Scientist: The binder covers a target surface made of strands and their surrounding loops, where hydrophobic side chains lie among charged and polar ones. The target is a DUF2147 domain-containing protein from Oleispira, possibly a single domain of it, and the minibinder has 69 residues.

Target: MKFIHTVALLFGFMFSFFLANTAHAQDPALGSWHTVDDDTGEIKSLVVLSLAEDGTMVGIIKKVLKKDAASDLCDQCEGDKKDQPIEGMQFIWGVERTGKGEWENGQILDPESGTVYTSNITISDDPNELEVRGYVGISLFGRSQTWQRIEVK

Starting design: PPEYTEEMLEVMRSIAEAKRMLRKQEARAEAEGGSESSSGSYGFFNNPIAFLREQIAGLEAKLAALMAQ

Co-folded model of the target and the binder:
Amino acid sequence: MKFIHTVALLFGFMFSFFLANTAHAQDPALGSWHTVDDDTGEIKSLVVLSLAEDGTMVGIIKKVLKKDAASDLCDQCEGDKKDQPIEGMQFIWGVERTGKGEWENGQILDPESGTVYTSNITISDDPNELEVRGYVGISLFGRSQTWQRIEVK
Amino acid sequence: PPEYTEEMLEVMRSIAEAKRMLRKQEARAEAEGGSESSSGSYGFFNNPIAFLREQIAGLEAKLAALMAQ
Repeated sequence: MKFIHTVALLFGFMFSFFLANTAHAQDPALGSWHTVDDDTGEIKSLVVLSLAEDGTMVGIIKKVLKKDAASDLCDQCEGDKKDQPIEGMQFIWGVERTGKGEWENGQILDPESGTVYTSNITISDDPNELEVRGYVGISLFGRSQTWQRIEVK
Repeated sequence: PPEYTEEMLEVMRSIAEAKRMLRKQEARAEAEGGSESSSGSYGFFNNPIAFLREQIAGLEAKLAALMAQ
């Protein structure tokens, strides 16, 4: 008699917890993108933007499509990324969601120079385009790239 | 010491950070034969030295404007 009521309460609490976690599953900035050279418009790589456990965005270089670097390794990187393969590397992290398709105050690594910038990442008016802004300190003086969505089947 | 607003302090920290990053990239270019990145672009991946110099100039101008108020 008494133990049945206790089990029902625990089951209801677990169900509510699962519903809260699904609220972020469909943000339009997440998914697969081609990175684009900001000078030439050429496609450089395939990246995947996904949700980390802490609710921040992370990004992984899944494939390097235009090989114009001297090395396949992050030889200019510092710390645990030094001399690691560029393909498969997490190069975006800690980007905080501030709205639907609006992500701010993260980090973006350039694997060629080893330079880490602050980054804001925003879905454009065209949902197949992603604005990726890099800056130091204040985004007013930053520069942006536009990445192209990829439909991965 | 002068009274700095929080906005002034954040800009000053950003300048210091950008200068450290620039010194690293300049040292790399010198070690690799003294050549700066090519291209005439201000893209943050393609020409980090030019981009960082532009960032510092903008931040220093912002700081000067804040201090003149």

How do they fit together?

Colleague: The structures and binding effects here all come from computation rather than measurement. The binder's first helix lies along target E78, S113 and V136. A loop reaches target D37, D39 and Y117, and the second helix meets target I138, F141 and R143. Each variant is made from the best design so far and compared with it.

Scientist: What does F45→I do in the binder's loop?

Colleague: It is predicted to boost binding and is carried forward. Phenylalanine rests against target Y117. Isoleucine keeps that contact, touches target R143 and forms a backbone hydrogen bond to target D110. The smaller side chain may let the loop settle closer.

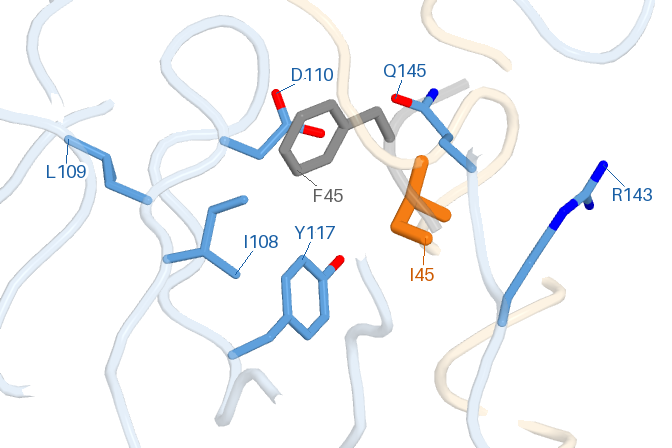
F45→I near target D110, Y117 and R143, with the old side chain gray, the new one orange and target residues blue. These views use one predicted model apiece and draw its polar contacts as dashes; the text goes by what most predictions agree on, which may be fewer bonds.

Scientist: And next door, F44→V?

Colleague: Predicted binding is weaker, so F44 stays. Its ring lies among target I108, D110, Y117, V132, G134 and Q145. Valine retains only the I108 contact and a backbone hydrogen bond to Q145, losing the one to D110. It is probably too small to fill this largely hydrophobic site.

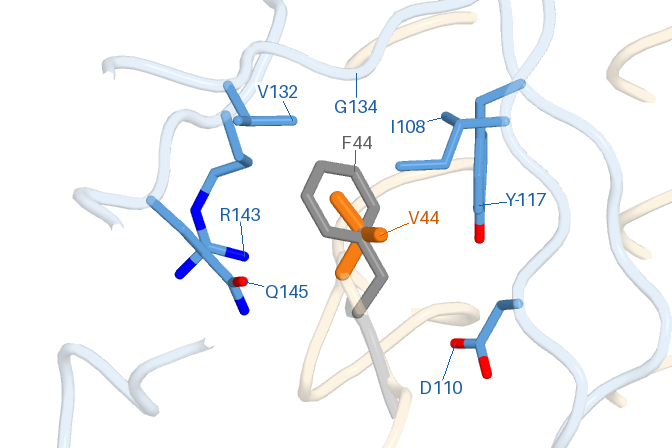
F44→V among target I108, D110, Y117, V132 and Q145.

Scientist: How does I45→Y compare?

Colleague: It ranks lower, and I45 remains. Tyrosine touches target Y117, G134 and R143 and hydrogen-bonds to the G134 and R143 backbones, but the backbone bond to target D110 disappears. Phenylalanine lacks that bond too, suggesting that a ring here shifts the loop unfavorably.

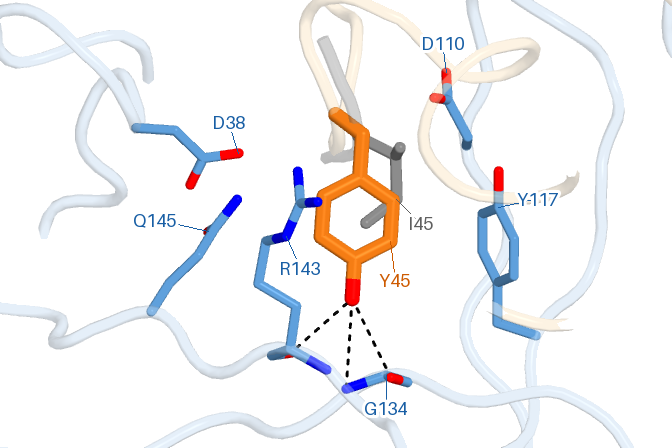
I45→Y beside target D110, Y117, G134 and R143.

Scientist: What about M21→Q/S39→H/L59→N?

Colleague: The modelled interaction gets stronger, and all three are kept. In the first helix, Q21 preserves methionine's contact with target T115 and adds hydrogen bonds to T115 and E78. In the loop, serine only grazes target K66, whereas H39 bonds to it through the backbone and rests against target D39. In the second helix, N59 trades leucine's contact with target I138 for a hydrogen bond to the target V136 backbone. This variant alone cannot apportion the credit.

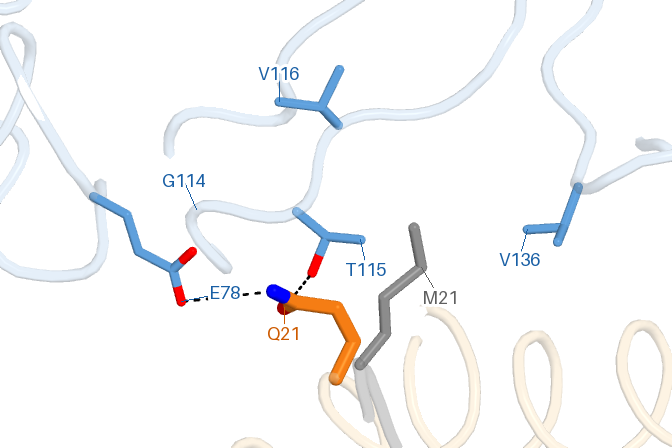
M21→Q near target E78 and T115.

Scientist: Suppose position 59 alone goes back, with N59→L?

Colleague: That is computed to be unfavorable, so N59 stays. Leucine touches target V136 and I138 but cannot make asparagine's hydrogen bond to the V136 backbone. Even beside hydrophobic side chains, satisfying an exposed backbone group seems worth more than added nonpolar contact.

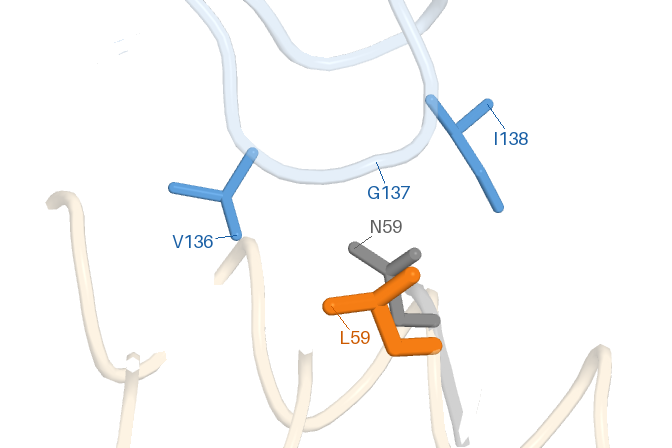
N59→L beside target V136, G137 and I138.

Scientist: How does Q25→F/S41→G fare?

Colleague: Predicted binding is much weaker, and neither is kept. F25 still touches target S113 but loses glutamine's hydrogen bond to its backbone. G41 gives up serine's bonds to target K66, D68 and A69, making a backbone bond to target K44 instead. Binder R20 and Q21 also let go of target E78. Either substitution could be responsible.

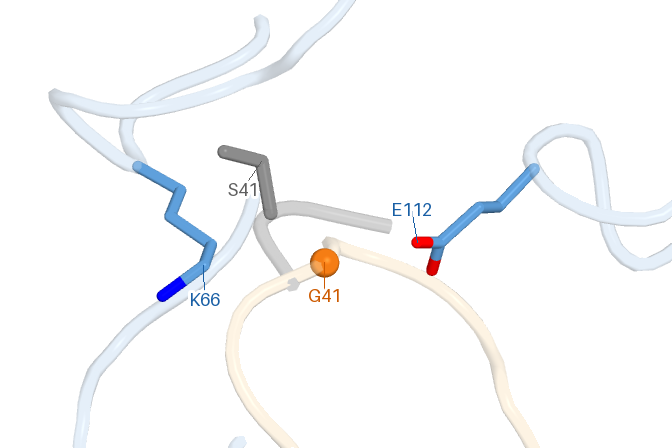
S41→G near target K66 and E112, with the old binder laid onto the new pose.

Scientist: What happens with G40→S/K62→Y?

Colleague: The pair ranks higher and joins the best design so far. In the loop, S40 keeps glycine's backbone bond to target K44 and adds a hydrogen bond to target E112. In the second helix, Y62 lies against target I138 as lysine does, perhaps offering a broader nonpolar face. Binder R28 also gains a salt bridge to E112, and binder N59 a bond to the I138 backbone, though binder S38 releases E112. The two substitutions' effects cannot be separated.

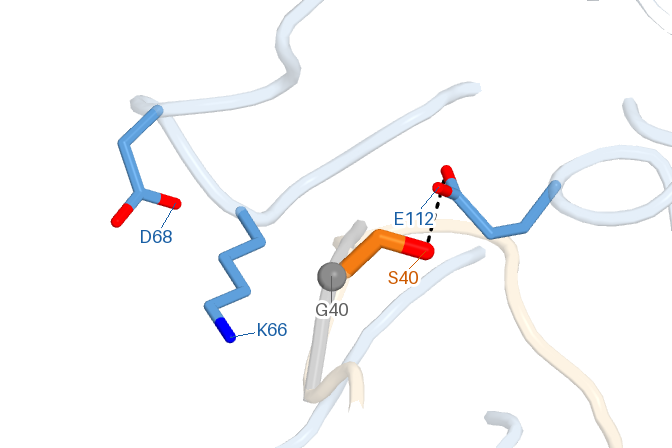
G40→S near target K66, D68 and E112.

Scientist: And tyrosines along the loop, H39→Y/S40→Y/N46→Y?

Colleague: They are predicted to diminish binding and are dropped. Binder H39 has hydrogen bonds to target D37 and K66, S40 to target K44 and E112, and N46 to target D37 and D39. All vanish. Y40 rests against E112, and the other rings merely brush the target. Together they may be too bulky for this polar network.

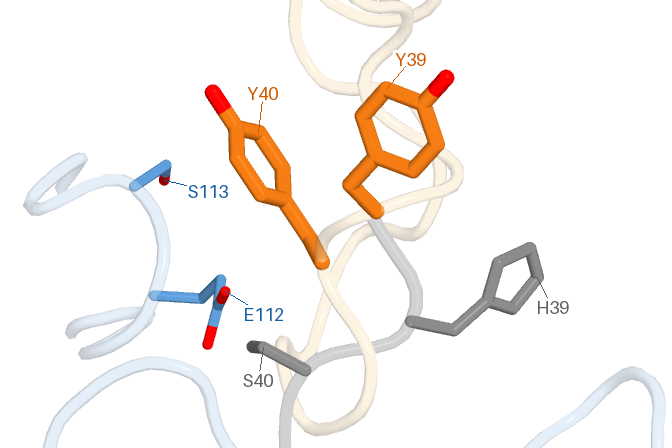
S40→Y and H39→Y near target E112 and S113, with the old binder laid onto the new pose.

Scientist: Where does A18→D/K24→E/H39→V land?

Colleague: It ranks far lower and is set aside. No reliable bound arrangement emerges, so the new contacts are unknown. Beforehand, A18 touches target V136, K24 pairs with target E78, and H39 hydrogen-bonds to target D37. Placing acids beside a valine and a glutamate could be costly, as could losing histidine's polar ring, but that is inference.

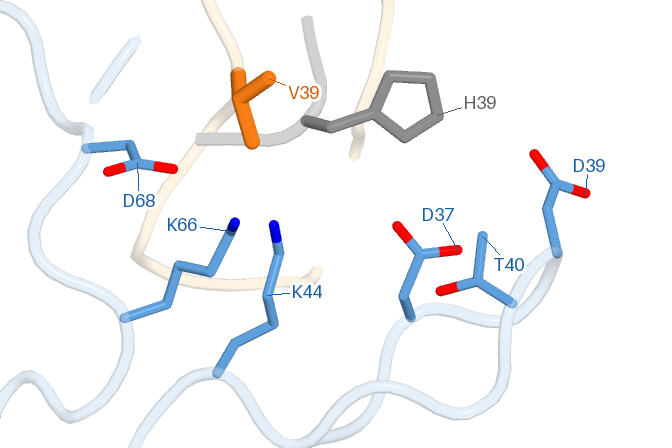
H39→V with target D37, D39, K44 and K66.

Scientist: What do R20→K/L52→I do?

Colleague: The modelled interaction gets weaker, so neither is retained. In the first helix, R20 forms a salt bridge with target E78, while K20 finds no lasting partner, and binder Q21 loses its E78 bond too. Position 52, in the second helix, only skims the target with either residue. Arginine's longer reach may matter, though the pair leaves that unproven.

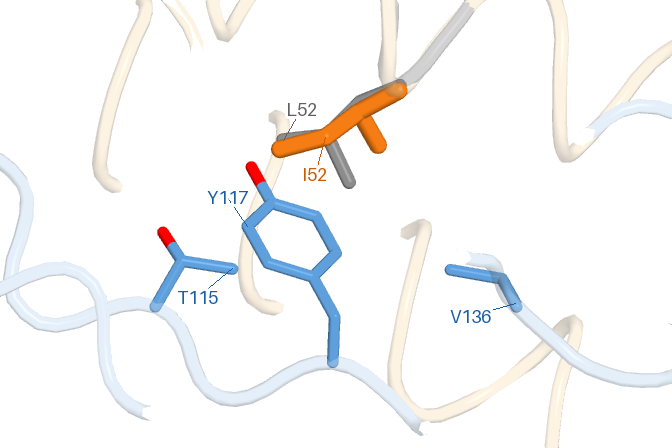
L52→I near target T115, Y117 and V136.

Scientist: What about A18→G?

Colleague: Predicted binding is about the same, and A18 stays. Alanine's methyl group touches target V136, whereas glycine hardly reaches it. That small contact apparently contributes little.

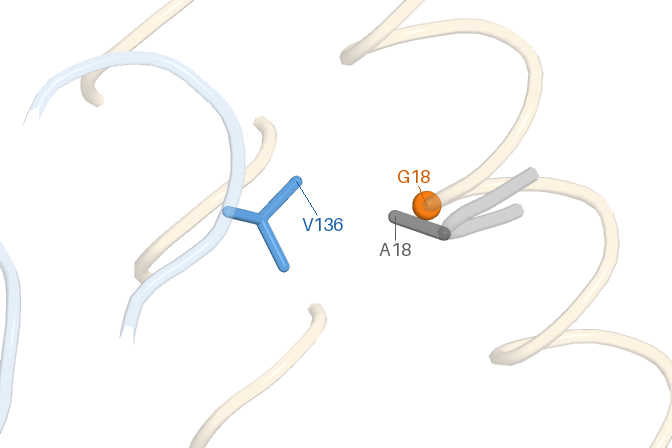
A18→G opposite target V136.

Scientist: How does S14→A/Q55→L come out?

Colleague: It is computed to be unfavorable and is not kept. In the first helix, A14 sits more closely against target V136 than serine does. In the second, L55 adds contact with target Y117 and Y135 but forfeits glutamine's hydrogen bonds to the target V136 and F141 backbones. This resembles the trade at binder position 59, although leucine's effect is not isolated here.

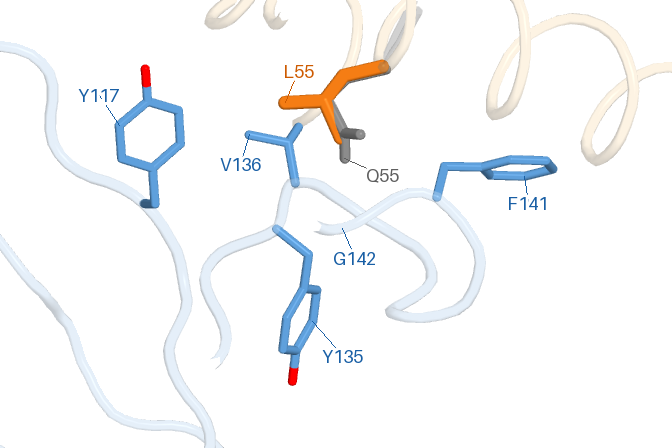
Q55→L among target Y117, Y135, V136 and F141.

Scientist: And R28→E/S41→Q?

Colleague: Predicted binding is weaker, and both are discarded. In the first helix, R28 forms a salt bridge with target E112 and hydrogen-bonds to its backbone. E28 loses both, keeping only the contact with target Q76. Q41 touches target K66 as serine does and adds a backbone bond to E112, which may not offset reversing a charge near that acid.

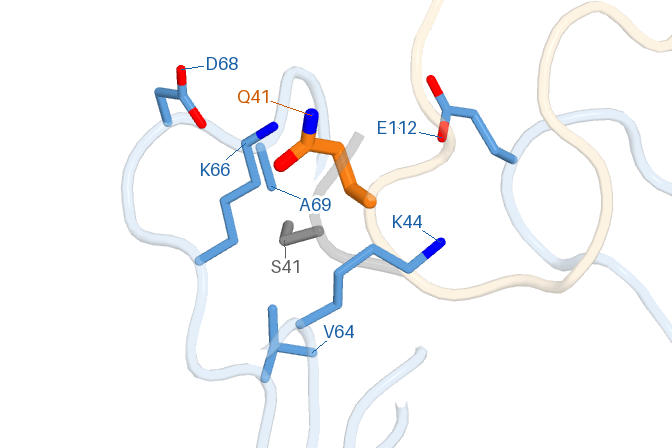
S41→Q near target K66, D68, A69 and E112.

Scientist: What does R28→E/I45→F give?

Colleague: It ranks lower, leaving the best design so far unchanged. E28 again loses target E112. F45 spreads from target Y117 onto G134 and R143, but both it and binder F44 lack their former backbone bonds to target D110. That agrees with the other rings at position 45, though the charge reversal may share the blame.

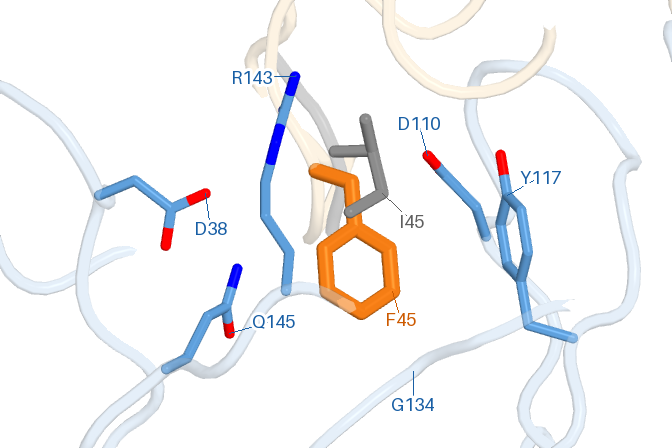
I45→F beside target D110, Y117, G134 and R143.

Scientist: How about A18→V/R28→N/N46→E?

Colleague: The modelled interaction gets much weaker, so none is adopted. V18 touches target V136 as alanine does. N28 hydrogen-bonds to target Q76 but loses arginine's hold on target E112. E46 exchanges asparagine's bonds to target D37 and D39 for a salt bridge with target K44, bringing its negative charge close to D37. Repulsion there and the loss at E112 plausibly add up.

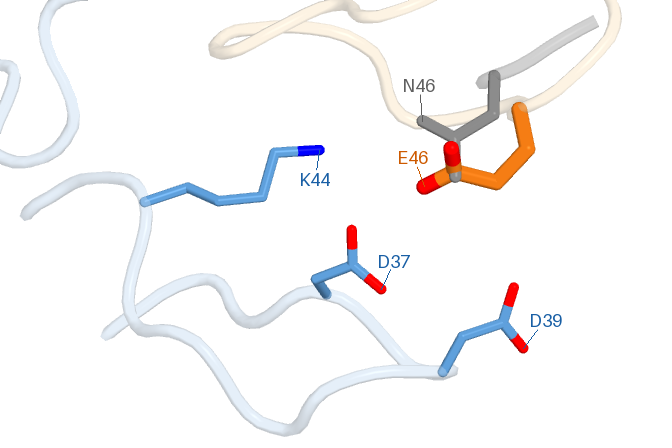
N46→E near target D37, D39 and K44.

Scientist: What is the effect of R28→E/Y62→K?

Colleague: It is predicted to diminish binding sharply, and R28 and Y62 remain. E28 once more gives up target E112, while K62 touches target I138 just as tyrosine does. Binder E54 also loses its salt bridge to target R143. The drop exceeds those of the other R28→E variants, hinting that tyrosine helps, but the contacts at position 62 do not explain why.

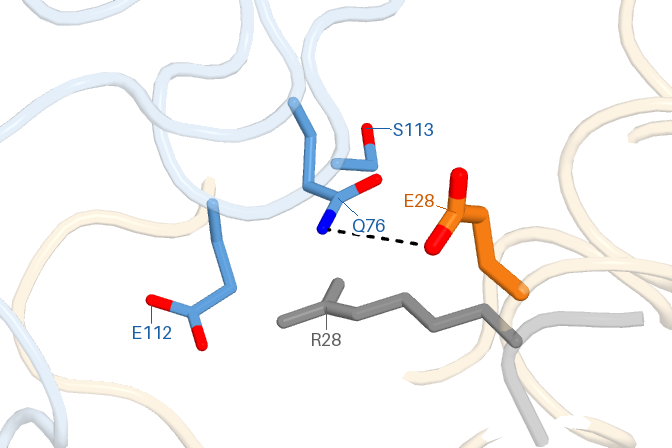
R28→E near target Q76, E112 and S113.

Scientist: And R28→Q/N46→K/Q55→L?

Colleague: That is computed to be strongly unfavorable and is not carried forward. Q28 bonds to target Q76 and loses target E112. L55 again exchanges hydrogen bonds to the target V136 and F141 backbones for nonpolar contact. K46 replaces asparagine's hydrogen bonds with salt bridges to target D37 and D39, which looks complementary, but any benefit is hidden within the combined result.

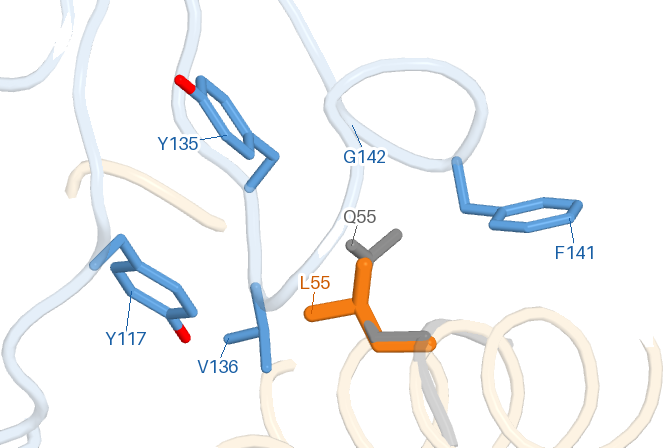
Q55→L beside target Y117, V136, F141 and G142.

Scientist: Which design is best overall?

Colleague: The one carrying M21→Q/S39→H/G40→S/F45→I/L59→N/K62→Y. It ranks far higher than the start, and its interface is predicted with confidence, though whether it really binds is unknown.

Final design: PPEYTEEMLEVMRSIAEAKRQLRKQEARAEAEGGSESSHSSYGFINNPIAFLREQIAGNEAYLAALMAQ

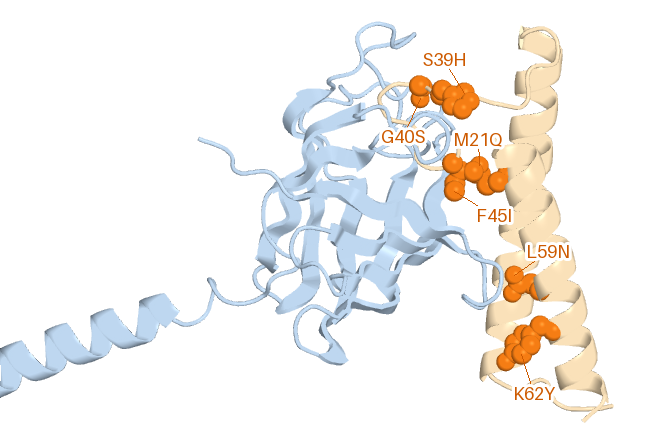
The whole final complex, with the target pale blue, the binder pale orange and side chains that differ from the start as orange spheres.

Scientist: So what does this target want from a binder?

Colleague: In the binder's loop, the predictions favor a large hydrophobic side chain, F44, against target I108 and V132, followed by the more compact I45 against target Y117, both with backbone bonds to target D110. Around them, polar H39, S40 and N46 engage target D37, D39 and E112. Binder Y42 and F51 also make broad contacts, though no variant tests them.

On the first helix, the predictions favor positive and polar groups: R20, Q21 and K24 toward target E78, Q25 toward the target S113 backbone, and R28 toward target E112. Every variant replacing R28 ranks lower, though always alongside other substitutions. On the second helix, they favor the amides Q55 and N59, which bond to the backbone around target V136, with Y62 beside target I138.

They argue against shrinking position 44, rings at 45, and leucine in place of those amides. With less certainty, since these changes come in combinations, they also disfavor crowding the polar loop with tyrosines and placing acids near target D37, E78 or E112.